# A nanobody against a DUF4258 domain-containing protein

The surface covered by this nanobody was built mainly from β-strands, with loops and helices at its margins, and it mixed hydrophobic side chains with charged ones. It belonged to a DUF4258 domain-containing protein from Actinomycetota. All structures and binding effects described here were computed, and none was measured in a laboratory.

Target sequence: MTADYNFTVAGLRRVLSRDLSPAAVWQVLGSDRRVIRRADPYVLVIGISDTGDYLAVLVQPAGEDDGEDLGWDVVDARPLDEQEREAFNKITGRTP

Starting nanobody: EVQLVESGGGTVQPGGSLRLSCEVSGTSFYIITLGWDRQAPGKQRELVATITRRGSTNYADSVKGRFAISRDKDKNTVYLEMNNLKPEDTAVYYCDVKILDWDTLRTYDSWGQGTQVTVSS

Numbering runs sequentially along each chain, not by an antibody scheme. At the start, the binder's CDR1 lay against the target's A39, Y42, L58 and D76, CDR2 reached P41 and the stretch from P61 to D66, and CDR3 covered the strands around L44, A56 and R78. Each variant was made from the best design so far, called the parent, and compared with it.

## R106E

R106E was predicted to leave binding about the same, and the parent was kept. This CDR3 arginine only grazed the target's R37, as did the glutamate. Opposite charges can attract, but these side chains probably met too loosely to benefit.

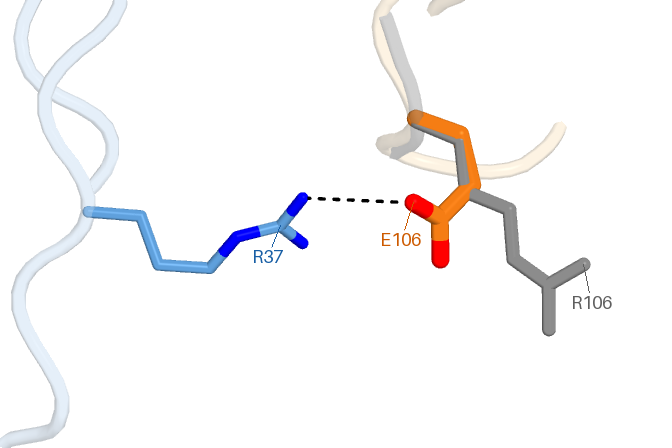
R106E beside target R37, with the old side chain in gray, the new one in orange and target residues in blue. These views use one predicted model apiece and draw its polar contacts as dashes; only those that persist from model to model count as bonds in the text.

## R53V + T104S

R53V + T104S was predicted to bind better and became the parent. In CDR2, valine kept the arginine's contact with the target's P41. In CDR3, serine remained on the fringe of the target's R78 and E84, like threonine before it. A compact nonpolar side chain may suit a proline ring, but the contacts did not explain the gain, and neither edit was tested alone.

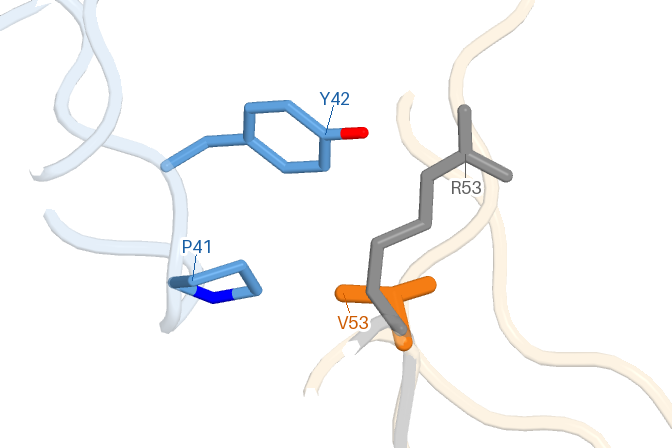
R53V with target P41 and Y42.

## W102A + S104I

W102A + S104I was expected to hurt greatly and was discarded. The variant could not be placed reliably on the target. In the parent, CDR3's W102 lay across the target's L44, A56, L58 and D76 to R78, hydrogen bonding to D76 and, through its backbone, to R78. Losing that broad indole ring was the likelier cause, although isoleucine at the peripheral position 104 may have contributed.

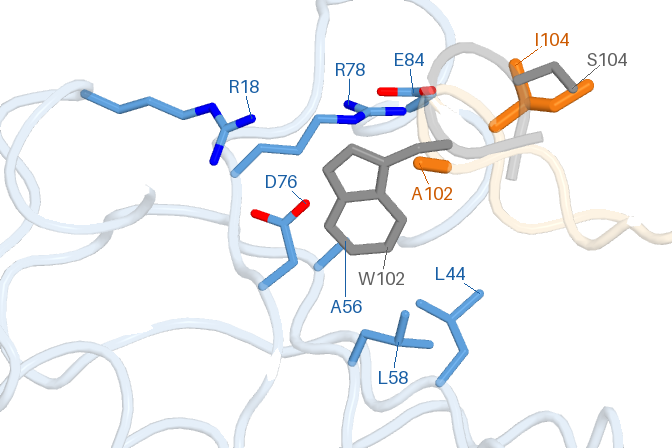
W102A + S104I laid onto the parent's pose, with target L44, A56, L58, D76, R78 and E84.

## Y30L

Y30L was predicted to weaken binding sharply, so tyrosine stayed. In CDR1, Y30 had rested against the target's Y42, L58 and D76 and hydrogen bonded to R14 and D76. The leucine variant had no dependable binding arrangement, suggesting that hydrophobicity alone could not replace a large aromatic ring with a polar group.

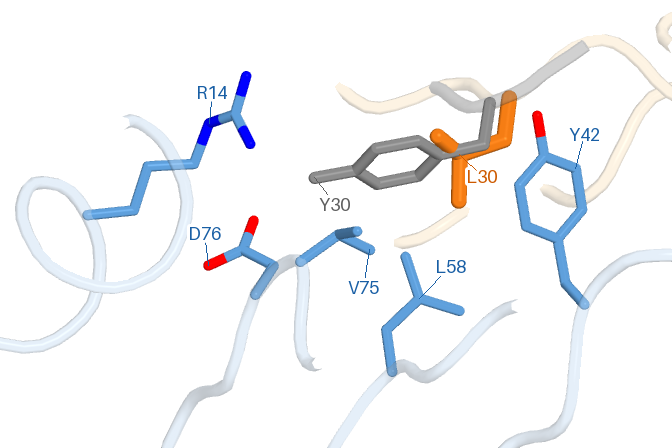
Y30L among target R14, Y42, L58, V75 and D76.

## L100Y + D103T

This pair of CDR3 edits was predicted to bind worse and was dropped. L100 had touched the target's L58, while tyrosine also reached A39 and L44. T103 retained the backbone hydrogen bond to the target's R78. Elsewhere, the binder's R54 gained a salt bridge to D65 and its W102 reached V57, but its L105 lost a backbone hydrogen bond to R37. The larger ring may have nudged the loop out of place, though the two edits were not separated.

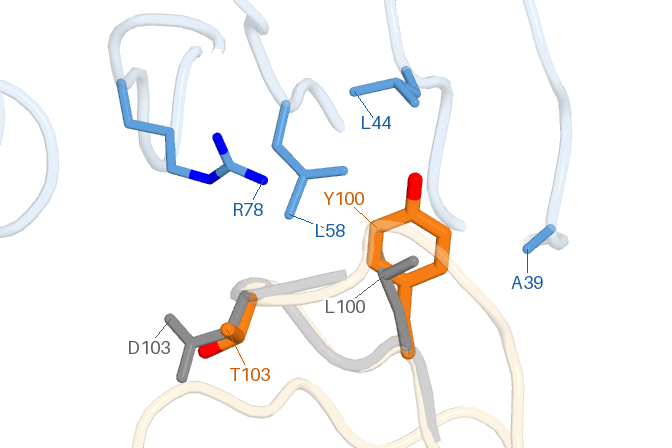
L100Y + D103T with target A39, L44, L58 and R78.

## L105Y

L105Y was expected to hurt badly, and the parent stood. The CDR3 leucine had nestled against the target's L44, A56 and R78, its backbone hydrogen bonded to R37. Tyrosine kept those side-chain neighbors and added a hydrogen bond to R78, but lost the bond to R37. New contacts from CDR1 and CDR2 did not compensate. The ring was probably too bulky to let the backbone sit as before.

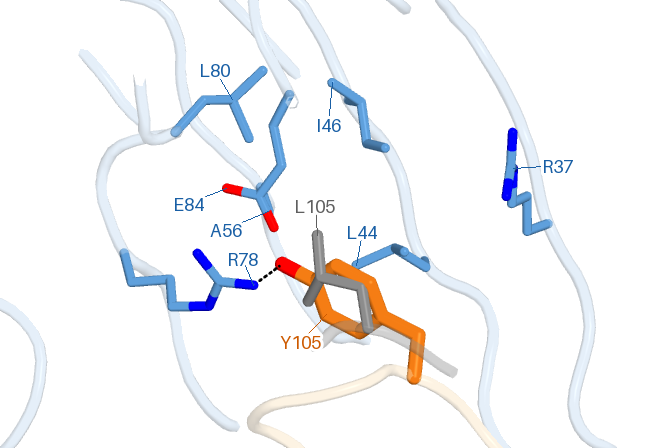
L105Y near target R37, L44, I46, A56 and R78.

## V53F + L100R

With V53F + L100R, binding was predicted to be much weaker, and neither edit was kept. No trustworthy complex emerged. The binder's V53 had met the target's P41, and its L100 had met L58. Phenylalanine may have crowded the first site, or arginine may have brought an unpaired charge to the second.

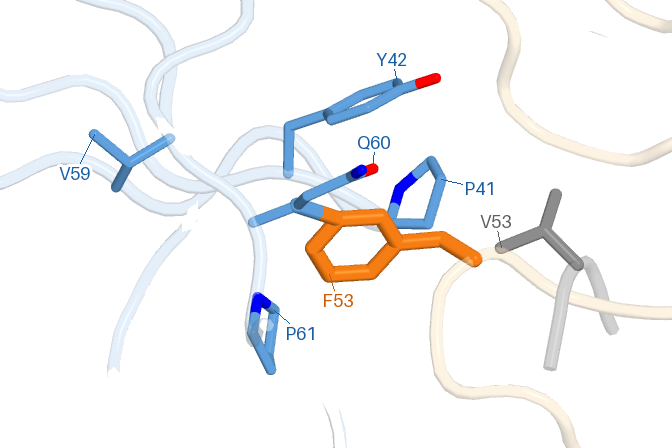
V53F with target P41, Y42, V59, Q60 and P61.

## Y30E + I31V

Y30E + I31V was predicted to bind far worse and was set aside. Its position on the target was uncertain. The binder's I31 had only brushed the target's Y42, so suspicion fell mainly on Y30E, which removed the ring and would put a negative charge near the target's acidic D76.

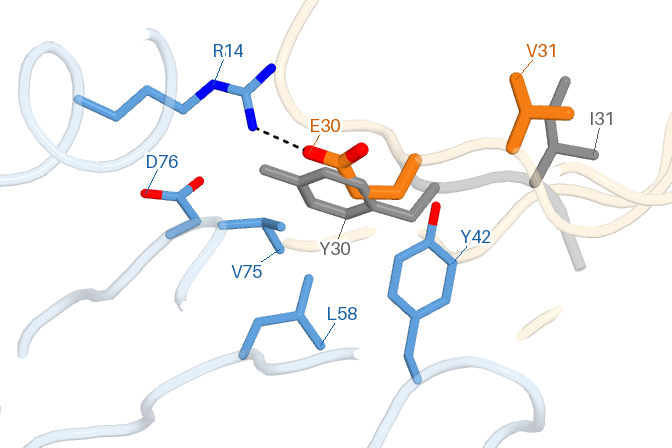
Y30E + I31V with target R14, Y42, L58, V75 and D76.

## Y30R + L100G

A large loss of binding was predicted for Y30R + L100G, leaving the parent in place. This variant also lacked a credible placement. Arginine might pair with the target's D76, but it would approach the positively charged R14 too. Glycine removed the leucine that touched the target's L58, so either edit could have been responsible.

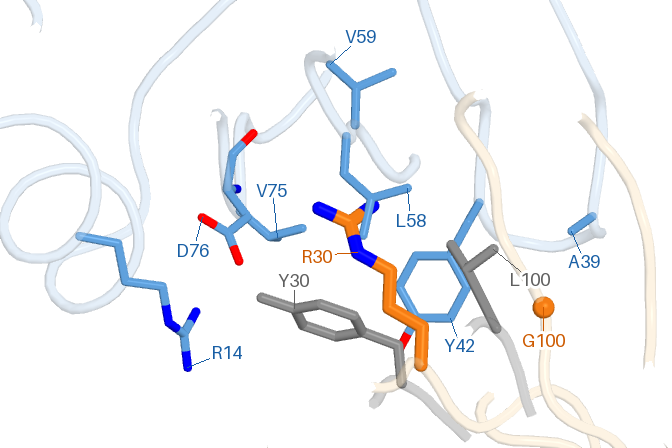
Y30R + L100G laid onto the parent's pose, with target R14, A39, Y42, L58 and D76.

## L105R

L105R was predicted to weaken binding severely and was rejected. The modelling gave no convincing complex. Arginine presumably suited neither the nonpolar patch of the target's L44 and A56, where leucine had sat, nor the positive charge of R78 beside it.

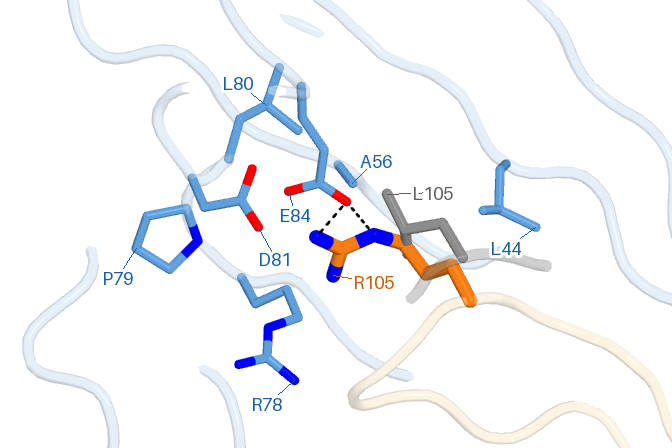
L105R near target L44, A56, R78, L80 and E84.

## R54N + R106Y

R54N + R106Y was expected neither to help nor to hurt appreciably, so the parent remained. In CDR2, R54 had leaned on the target's P41, which the shorter asparagine hardly reached. Y106 skimmed the target's R37 just as arginine had. Neither arginine appeared essential.

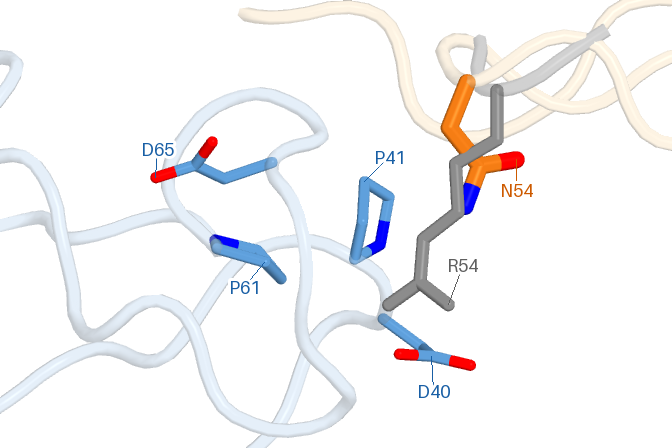
R54N with target D40, P41, P61 and D65.

## L105D

L105D was predicted to bind much worse and went no further. No reliable arrangement was found, even though aspartate might have complemented the target's R37 or R78. With both charges disfavored, the likely need was for a nonpolar side chain against the target's L44 and A56.

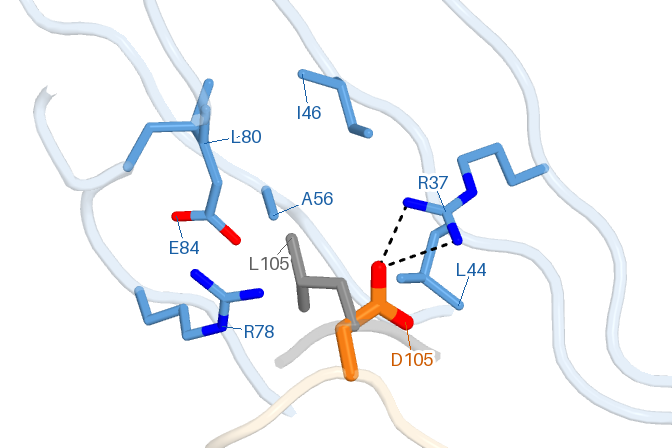
L105D among target R37, L44, I46, A56 and R78.

## I32M

I32M was predicted to strengthen binding and became the new parent. In CDR1, isoleucine had made only glancing contact with the target's A39, D40 and Y42, whereas methionine settled against them. Its longer, unbranched and flexible side chain probably closed a gap that isoleucine could not.

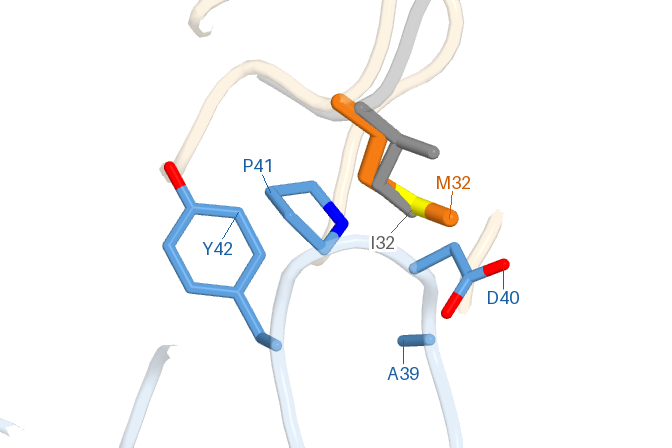
I32M with target A39, D40, P41 and Y42.

## D103G

Binding was predicted to change little with D103G, which was not adopted. Glycine preserved the hydrogen bond to the target's R78, a backbone interaction that needs no side chain. The binder's R54 and S56 gained polar contacts with the target's D65, without a clear benefit.

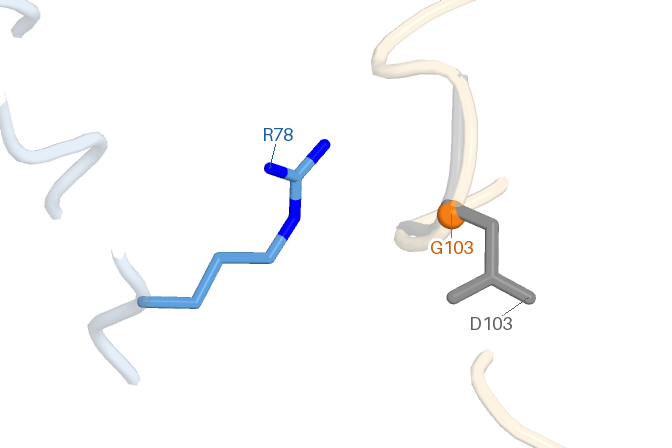
D103G beside target R78.

## S56Y

S56Y was predicted to bind about as well as the parent, which was retained. This CDR2 serine had no consistent target contact in the parent, while tyrosine touched and hydrogen bonded to the target's D66. A bond at the exposed rim may do little more than replace one to water.

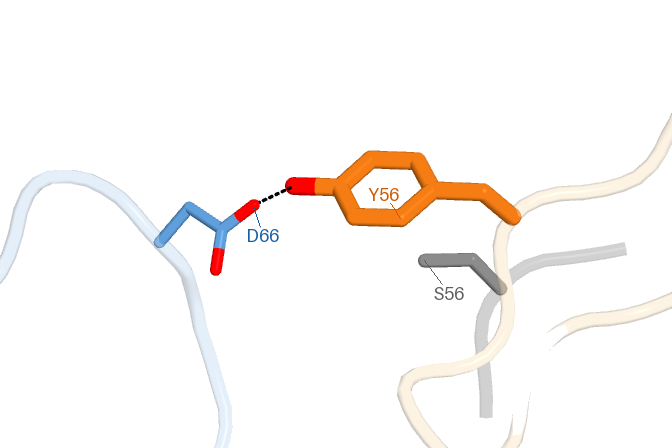
S56Y beside target D66.

## R106E

Made on the parent carrying M32, R106E was again expected to make little difference and was not kept. Arginine had faint contact with the target's R37, and glutamate had no lasting contact at all, consistent with a position outside the working interface.

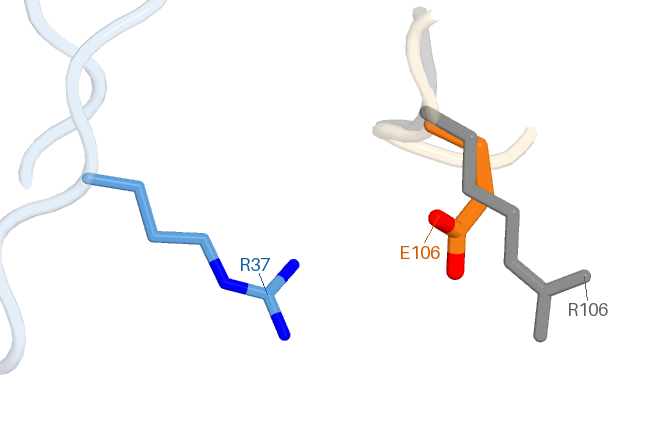
R106E near target R37.

## R54L + L105K

R54L + L105K was expected to hurt a great deal and was abandoned. The complex could not be modelled with confidence. In this parent, the binder's R54 touched the target's P41 and hydrogen bonded to the backbone of P61 and G63, bonds that a leucine side chain cannot make. Lysine at 105 was the stronger suspect, given the earlier results with charges there, but it was not isolated.

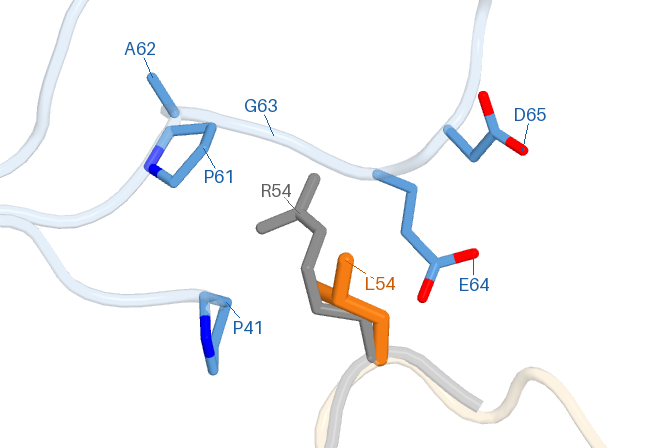
R54L laid onto the parent's pose, with target P41 and P61 to D65.

## Y30A

Y30A was predicted to weaken binding greatly, so tyrosine remained. Alanine still touched the target's Y42 but lost the contacts with L58 and D76 and the hydrogen bonds to R14 and D76. The binder's L105 also slipped from the target's A56, and a new salt bridge from its R54 to D65 did not compensate. A methyl group apparently left too much of the site empty.

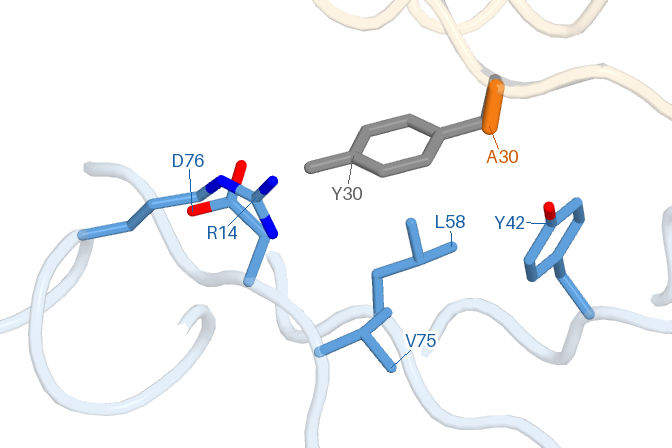
Y30A among target R14, Y42, L58, V75 and D76.

## Y30W + D103S

Y30W + D103S was predicted to bind much like the parent and did not replace it. Tryptophan lost tyrosine's hydrogen bonds but spread over the target's R14, Y42, L58, V75 and D76. S103 kept the backbone bond to the target's R78, and the binder's R54 gained a salt bridge to D65. Broader aromatic contact may have offset the missing bonds.

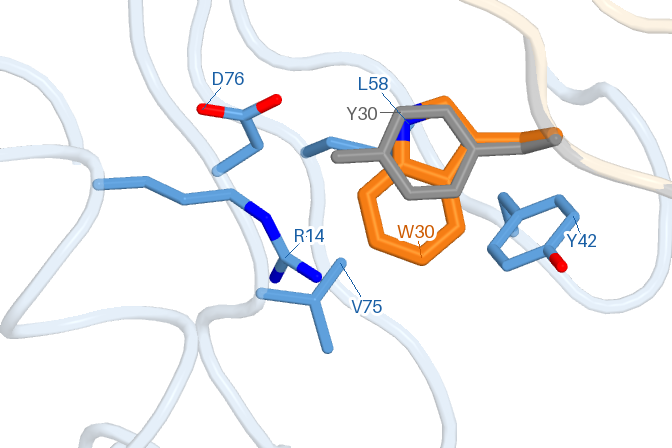
Y30W among target R14, Y42, L58, V75 and D76.

## The final design

The best design carried I32M + R53V + T104S. It was predicted to bind far better than the starting nanobody, with moderate confidence in the modelled interface.

Final sequence: EVQLVESGGGTVQPGGSLRLSCEVSGTSFYIMTLGWDRQAPGKQRELVATITVRGSTNYADSVKGRFAISRDKDKNTVYLEMNNLKPEDTAVYYCDVKILDWDSLRTYDSWGQGTQVTVSS

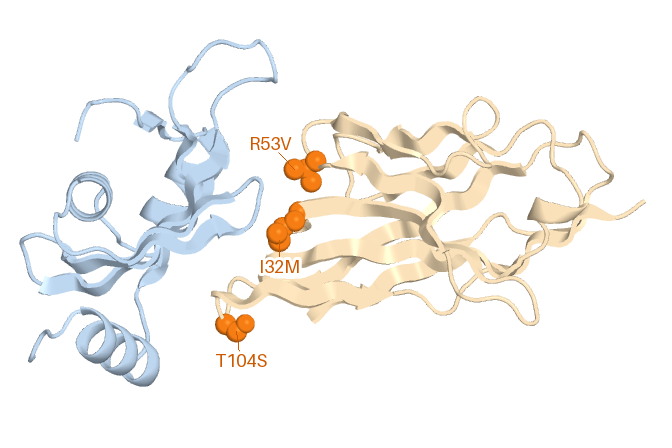
The whole final complex, with the target in pale blue, the binder in pale orange and side chains that differ from the start as orange spheres.

## What this target wanted from a binder

The predictions favored an interface carried by binder positions 30, 102 and 105. Position 30 needed a large aromatic side chain over the target's Y42, L58 and D76, either tyrosine or, in one paired variant, tryptophan. Position 105 favored leucine against the target's L44 and A56, with its backbone bonded to R37. Tryptophan at 102 spanned the central strands and appeared important, although it was replaced only in a paired edit.

Around this core, the predictions favored methionine at binder position 32 and the combination of valine at 53 with serine at 104. Leucine seemed the safest choice at 100, where every substitution came with another edit. Position 103 contributed through its backbone, and positions 56 and 106 tolerated the changes tried.

The predictions argued against nonaromatic residues at 30, and against either charge or a bulky ring at 105. Extra polar contacts with the target's loop at D65 and D66 brought no clear predicted gain and did not make up for a disturbed core.